# Fitting a minibinder to a Streptomyces peptidase inhibitor

Let's begin with a tryptophan. It sits in a loop of our target, a protein of peptidase inhibitor family I36 from an unclassified Streptomyces. Facing it is a helical minibinder of 87 residues. Every structure and every change in binding here comes from computation, with nothing measured at the bench.

Here is the target, possibly one domain of the full protein: MGAIALTVATSNTAQATPLQPECSTTGAWGYVYADWYGAASRIDFQMTFSDTKADGHHAAARLVTEDVNGVKKYWPWHKDTNGANNGAVDYNSYATNSSGIFDWGVQVGRFEGSTMLNSCTDWAIA

And here is the starting binder: VSVRERFEEALEKADEKSFLRGIKDINKYLGLSAEDYQELFDIMEKYYGTGNAEEMLEELVEKLPDVFKNVDFDEFYEAFLKGVENQ

Folding the sequences together gives this model.
């Protein structure tokens, strides 16, 4: 099912760039790629994010999804354990939604303990 | 230019993100199950960029007859265009 998406991505269009939502906010940057097609009930995703400011706060990122009814879900946060300027963190997992996943993206945030100080969100389609 | 003609132009020439927003807005209009949305997505992706809008519409009606039996196609075109043109 659904293998045809590769054919469209390889067609004669000049915009064959993969969907990879990405954003940056003070002290934090990240992106996500997902093997998404149509109204998938499951996506496998690769999320990469980084703490970009050595200020005693930490960066984190999470997957965001939107189902066929427009209902958004903000998945669990994952913290950068590498510290500032010490390379990006990769978090690879999957998400499921029986109502079908229409859109997906990344939210990136800077935290002091459990308090989010600033964030950004980017959606693959919007 | 008719709404049908604008739809055909967009189906052929919209960039990929705009095309996908168009499909997303079609589903807001139609309210499909995930399975029916997947079939619509597969068909529209097959014809994206080809200029064969009439053939695509015929296949949609053939493969999803219960979905399309009462569809006003001008409203369908406008839903797609709303997504494509929304920036």
């Amino acid at each position: 099912m659904g293998a045809i998406a590769l054919t469209v991505a390889t067609s004669n269009t000049a915009q064959a760039t993969p969907l990879q939502p990405e954003c940056s906010t003070t002290g934090a940057w990240g992106y996500v790629y997902a093997d998404w097609y149509g109204a998938a009930s499951r996506i496998d995703f690769q999320m990469t994010f980084s703490d970009t400011k050595a200020d005693g706060h930490h960066a984190a990122a999470r997957l965001v999804t939107e189902d066929v009814n427009g209902v958004k879900k903000y998945w669990p946060w994952h913290k950068d354990t590498n510290g500032a300027n010490n390379g990006a963190v990769d978090y690879n997992s999957y998400a499921t939604n029986s109502s079908g996943i229409f859109d997906w993206g990344v939210q990136v945030g800077r935290f002091e303990g459990s308090t989010m100080l600033n964030s950004c969100t980017d959606w693959a389609i919007a | 230019v008719s709404v049908r003609e604008r739809f055909e132009e967009a189906l052929e020439k919209a960039d990929e993100k705009s095309f996908l927003r168009g499909i997303k807005d079609i589903n807001k209009y139609l309210g499909l199950s995930a399975e029916d949305y997947q079939e619509l997505f597969d068909i529209m992706e097959k014809y994206y960029g080809t200029g064969n809008a009439e053939e695509m519409l015929e296949e949609l009606v053939e493969k999803l007859p219960d979905v399309f039996k009462n569809v006003d196609f001008d409203e369908f075109y406008e839903a797609f265009l709303k997504g494509v043109e929304n920036q």

That tryptophan is the target's Trp36, and the binder meets the site with its second and third helices. Each mutant is built from the best design so far, the current lead, and compared with it.

## Ser2Thr, Glu16Arg and Ser33Lys

The binder's loop residues Ser2 and Ser33 have no lasting contact with the target, while Glu16, in helix 2, grazes the target's Gln15 and Thr17. This mutant's affinity is estimated to be higher than the starting design's, so it becomes the current lead. None of the new side chains keeps a steady hold on the target, and the contacts leave the gain unexplained.

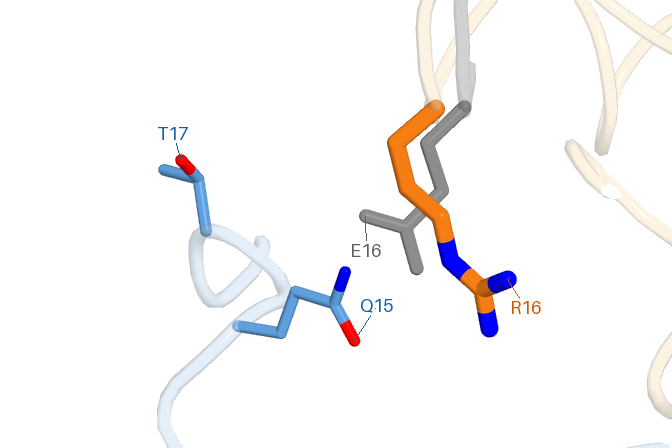
Glu16Arg near the target's Gln15 and Thr17, with the old side chain in gray, the new one in orange and target residues in blue. Here and below, any dashes link polar atoms that lie close in one sampled model; the description keeps to bonds found in a majority of the models.

## Lys17Thr and Lys24Phe

The binder's Lys17 rests against the target's Ile125. Its Lys24 forms salt bridges with the target's Glu66 and Asp103, leans on Phe102 and hydrogen-bonds to the Ala126 backbone. Predicted binding is far looser, with no reliable placement of the binder, so the lead stands. Phenylalanine cannot pair with carboxylates, a likely cost, though Lys17Thr may contribute.

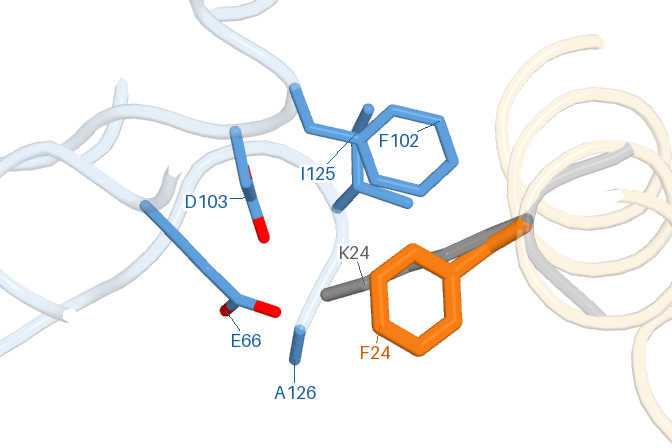
Lys24Phe, laid onto the earlier pose, beside the target's Glu66, Phe102 and Asp103.

## Lys24Trp and Phe41Leu

Now we pair Lys24 with the binder's Phe41, which lies along the target's Trp36, Tyr37 and Gly38. With these substitutions, the binder is expected to bind much less tightly. Its pose is uncertain, and we keep the lead. Losing a charge and losing an aromatic face could each be responsible.

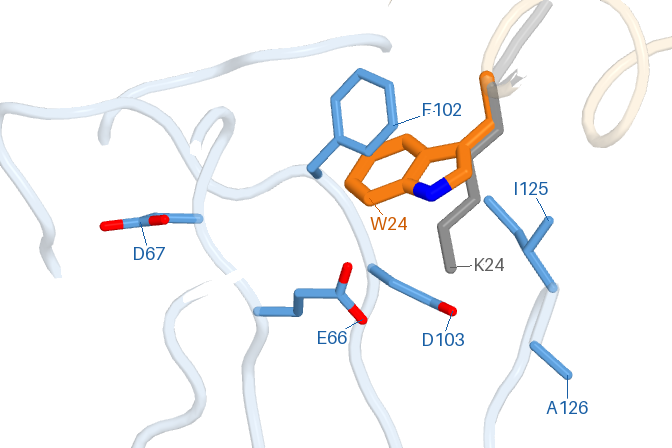
Lys24Trp, laid onto the earlier pose, near the target's Glu66, Asp103 and Ala126.

## Tyr37Gly, Gln38Asp and Val67Glu

The binder's own Tyr37 touches the target's Ala39 and Phe102, and its Gln38 hydrogen-bonds to the Ala39 backbone. Val67, in helix 5, has no regular partner on the target. This mutant is predicted to engage far less tightly than the current lead, with no dependable pose, and we drop it. Glycine removes a packing surface and tends to destabilize helices, but any of these changes could matter.

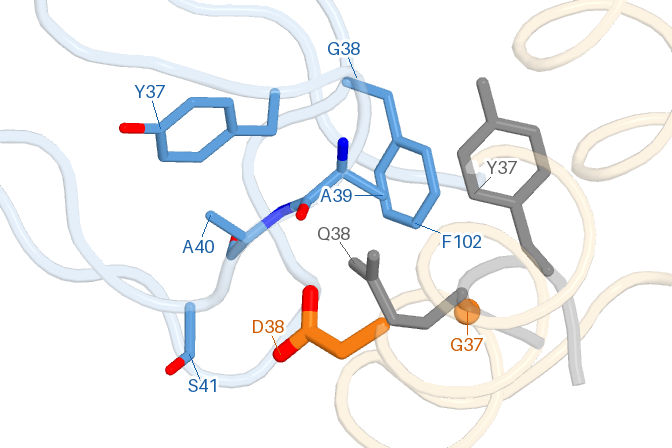
Gln38Asp and Tyr37Gly facing the target's Gly38, Ala39 and Phe102.

## Leu20Ile and Gln38Thr

The binder's Leu20 nestles against the target's Trp36 and Ile125, and Gln38 has its backbone bond to Ala39. The model suggests these substitutions lower affinity, so the lead stays. Ile20 keeps both partners, but Thr38 only brushes Ala39. The binder's Lys17 picks up the target's Leu19, while Lys24 loses its bond to Ala126. Threonine may be too short to replace glutamine, although isoleucine's branching could also shift the fit.

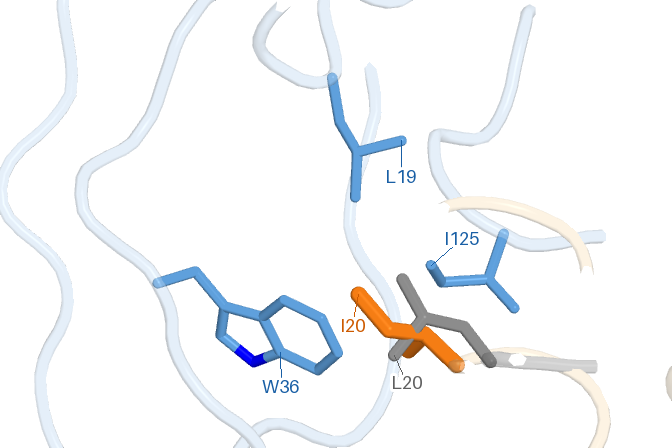
Leu20Ile beside the target's Leu19, Trp36 and Ile125.

## Tyr37Leu and Tyr77Met

We return to the binder's Tyr37, against the target's Ala39 and Phe102, and add Tyr77, a helix 6 residue without steady target contact. The computed verdict is an improved binder, and this is our new lead.

Leu37 keeps both partners and also reaches the target's Val68, while Met77 stays out of contact. Elsewhere, the binder's Ile23 meets Phe102, Asn27 hydrogen-bonds to the Val68 backbone, and Gln38 settles against Gly38. Leucine plausibly fits this nonpolar patch more snugly, but we cannot separate its effect from methionine's.

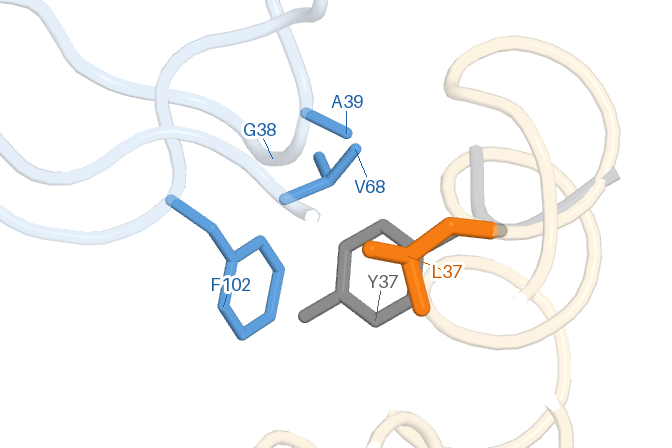
Tyr37Leu among the target's Ala39, Val68 and Phe102.

## Arg21His and Glu45Lys

The binder's Arg21 skims the target's Ile125 and Ala126, and Glu45 has no persistent contact. Affinity is estimated to be far below the current lead's, so neither substitution stays.

His21 touches Ile125 and hydrogen-bonds to its backbone, Gln38 gains contacts with the target's Ala39 and Ala40, and Lys45 finds no steady partner. But the binder's Lys17 leaves Ile125, and Lys24 and Asn27 lose their backbone bonds. The new contacts may come at the price of seating helix 2 less well.

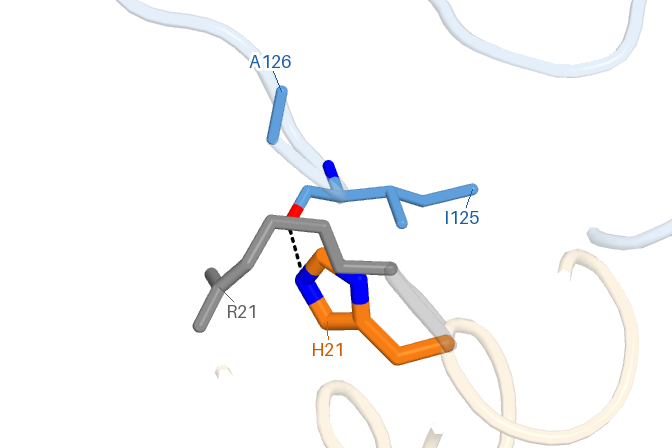
Arg21His next to the target's Ile125 and Ala126.

## Arg21Lys, Lys24Arg and Leu32Asn

The binder's Arg21 and Leu32 make glancing contacts, the latter with the target's Val68. Lys24 holds its acidic partners and now also lies against the target's Ile125. The prediction is much looser binding with no trustworthy pose, and the lead is unchanged. Charge is preserved here, so perhaps arginine's broad tip fits poorly where lysine's compact one sits, though the other substitutions cloud that inference.

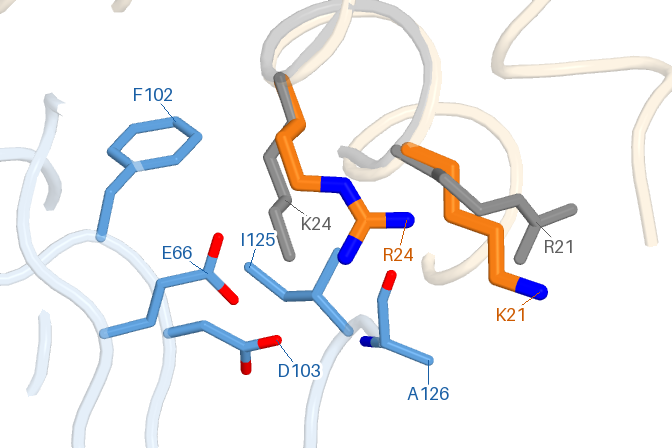
Lys24Arg and Arg21Lys, laid onto the earlier pose, near the target's Glu66, Asp103 and Ile125.

## Ile23Ala

Here we change only the binder's Ile23, which presses against the target's Phe102. With alanine, the binder is expected to bind far less tightly, and it cannot be placed with confidence. We keep isoleucine. A methyl group probably cannot cover the aromatic ring, and may also support the binder's own fold less well.

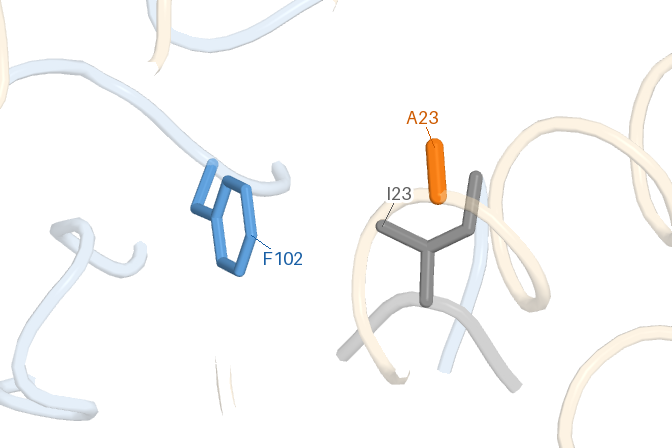
Ile23Ala opposite the target's Phe102.

## Ile23Leu and Phe41Trp

Both old binder residues touch the target's Phe102, and Phe41 also spans Trp36 through Gly38. In the model, this mutant engages much less tightly than the current lead, so we set it aside. Trp41 keeps the same partners, but Leu23 hardly reaches Phe102, and the binder's Gln38 slips off Gly38. Shape seems to matter beyond hydrophobicity, whether through leucine's branching or tryptophan's bulk.

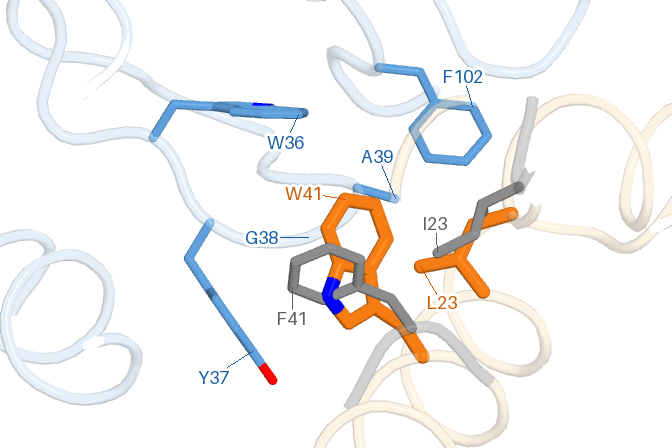
Phe41Trp and Ile23Leu around the target's Trp36, Tyr37 and Phe102.

## Gln38Phe, Phe41Ile and Glu45Arg

The binder's Gln38 touches the target's Gly38 and hydrogen-bonds to the backbone of Tyr37 and Ala39. Phe41 lies along that same loop, and Glu45 is unengaged. The model suggests a large fall in affinity, leaving the lead in place.

Phe38 contacts the target's Ala39, Ala40 and Gly100 without those hydrogen bonds. Ile41 touches Gly38, Ala39 and Phe102 but gives up Trp36 and Tyr37. The binder's Arg45 reaches the target's Tyr37, and Arg16 reaches Leu19 and Trp36. Meanwhile, Lys24 loses Ile125 and Ala126, and Leu37 loses Ala39. Apparently the additions cannot repay the losses.

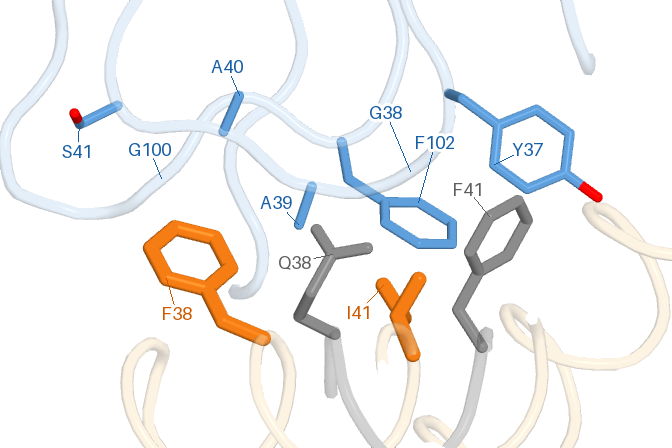
Phe41Ile and Gln38Phe near the target's Tyr37, Ala39, Gly100 and Phe102.

## Lys17Met, Leu32Trp and Gln38Leu

The binder's Lys17 meets the target's Ile125, Leu32 grazes Val68, and Gln38 bonds to the loop backbone. The predicted verdict is a severely impaired binder with an unresolved pose, so we discard it. Leucine's side chain cannot make glutamine's hydrogen bonds, which offers one explanation among several.

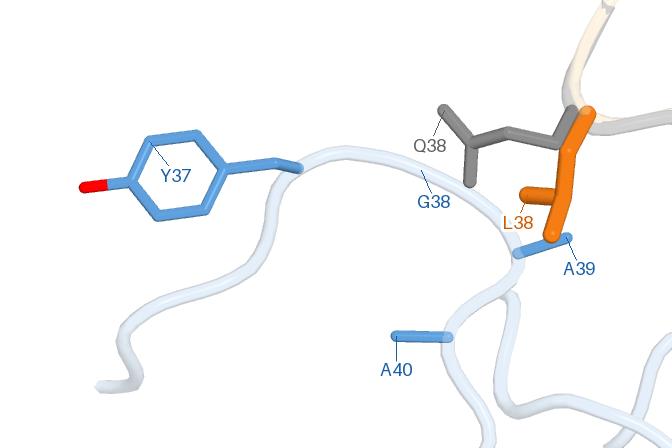
Gln38Leu, laid onto the earlier pose, along the target's Tyr37, Gly38, Ala39 and Ala40.

## Leu37Trp

The binder's Leu37 sits among the target's Ala39, Val68 and Phe102. This mutant's affinity is estimated to be much lower, so leucine stays. Trp37 keeps Ala39 and Phe102 but misses Val68, and the binder's Ile23 loses Phe102 while Asn27 gains it. Since this substitution comes alone, we can assign it the loss. The indole probably crowds the neighboring packing.

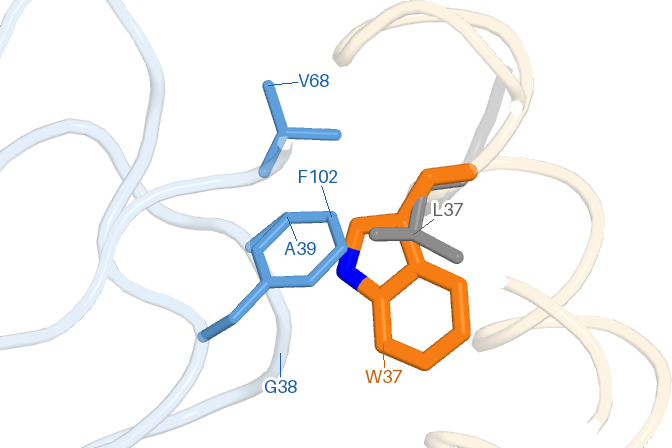
Leu37Trp beside the target's Ala39, Val68 and Phe102.

## Lys24His and Gln38Ile

The binder's Lys24 bridges to the target's Glu66 and Asp103, and Gln38 bonds to the target's backbone at Tyr37 and Ala39. Modelled binding is far looser, no convincing pose emerges, and the lead holds. Histidine is shorter than lysine and mostly neutral, and isoleucine is nonpolar, so both polar attachments may fail.

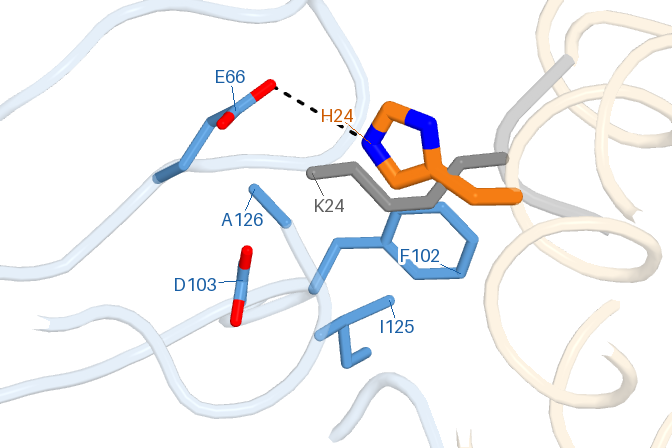
Lys24His facing the target's Glu66, Phe102 and Asp103.

## Leu32Ile and Phe41Ile

The binder's Leu32 lightly touches the target's Val68, while Phe41 covers Trp36, Tyr37, Gly38 and Phe102. With these substitutions, we expect much weaker binding, and neither is kept. Ile32 has no steady contact, and Ile41 retains only Gly38 and Phe102. Isoleucine again fails to reach the target's Trp36 and Tyr37, the likelier source of the loss.

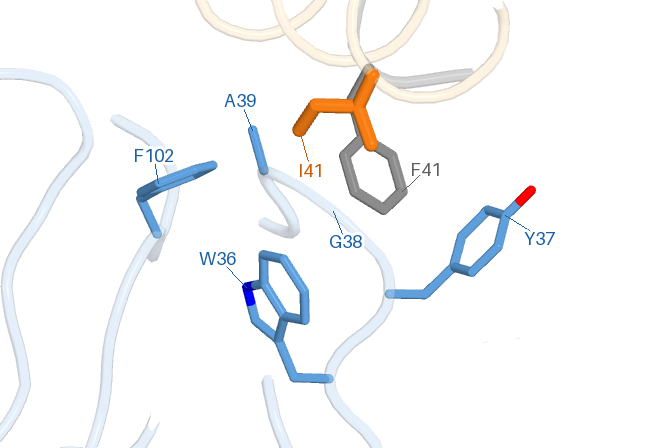
Phe41Ile near the target's Trp36, Tyr37, Gly38 and Phe102.

## Val61Lys

The binder's Val61, in helix 4, has no lasting contact with the target. The mutant is predicted to engage more tightly than the current lead, and replaces it. Lys61 makes no steady contact either, so the gain belongs to this substitution but has no visible explanation at the interface.

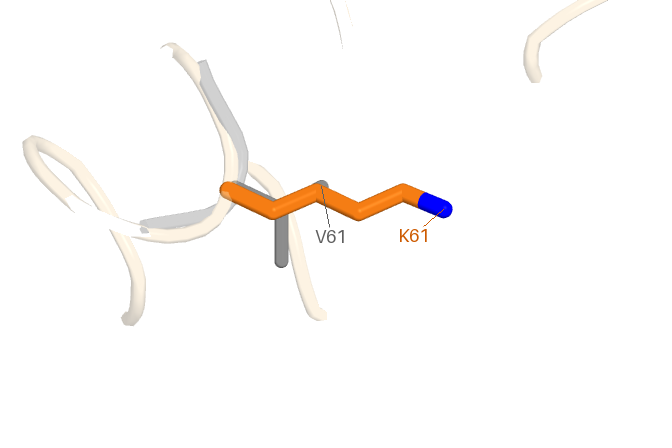
Val61Lys, with no target residue close enough to be drawn.

## Leu20Ser and Leu37Asn

The binder's Leu20 contacts the target's Trp36 and Ile125, and Leu37 contacts Ala39, Val68 and Phe102. The model suggests these substitutions leave affinity far lower, so we retain the lead.

The pose shifts, with Ser20 keeping only Trp36 and Asn37 only Ala39. The binder's Lys28 gains a salt bridge to Glu66, and Asn27 replaces Ile23 against Phe102, but Lys24 and Asn27 lose their backbone bonds. Small polar side chains probably cannot hold these nonpolar patches in register.

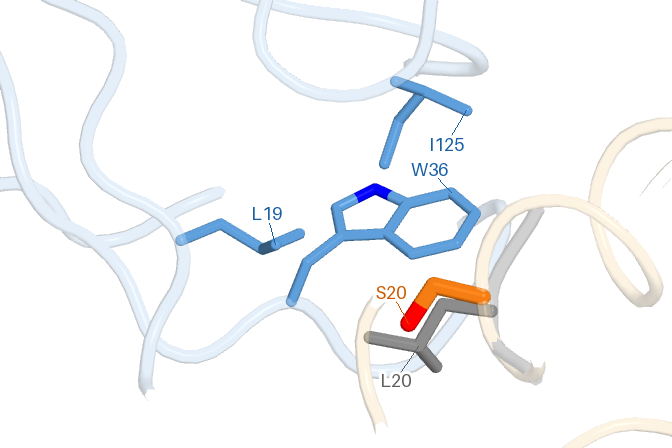
Leu20Ser, with the old binder laid onto the new pose, near the target's Leu19, Trp36 and Ile125.

## The best design

Our best design carries Ser2Thr, Glu16Arg, Ser33Lys, Tyr37Leu, Val61Lys and Tyr77Met. It is predicted to bind far better than the starting binder, with a confidently modelled interface. Among the new residues, only Leu37 steadily touches the target.

Here is its sequence: VTVRERFEEALEKADRKSFLRGIKDINKYLGLKAEDLQELFDIMEKYYGTGNAEEMLEELKEKLPDVFKNVDFDEFMEAFLKGVENQ

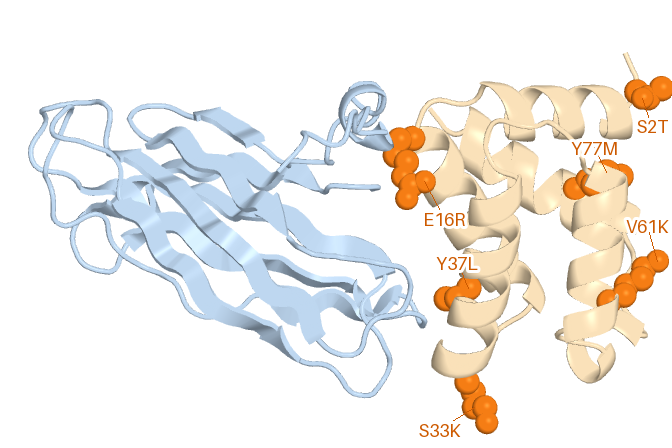
The final complex, with the target in pale blue, the binder in pale orange and side chains that differ from the start as orange spheres.

## What this target wants

The predictions favor a close-fitting nonpolar cluster around the target's Phe102. The binder supplies isoleucine at 23, leucine at 37 and phenylalanine at 41, whose ring also reaches the target's Trp36 and Tyr37. Leucine at binder position 20 joins the target's Trp36 and Ile125, with the binder's Lys17 and Arg21 also against Ile125.

They also favor lysine at binder position 24, pairing with the target's Glu66 and Asp103 and bonding to the Ala126 backbone, and glutamine at 38 for the Ala39 backbone. Every mutant altering binder position 24, 38 or 41 is predicted to bind worse, though always with other substitutions present. The binder's Asn27 and Asp42 add hydrogen bonds to the target's Val68 backbone and Tyr37, respectively.

The clearest things to avoid, on these predictions, are alanine at binder position 23 and tryptophan at 37. Be wary, too, of making the nonpolar cluster polar, or of trading the lysine's salt bridges and the glutamine's hydrogen bonds for hydrophobic bulk.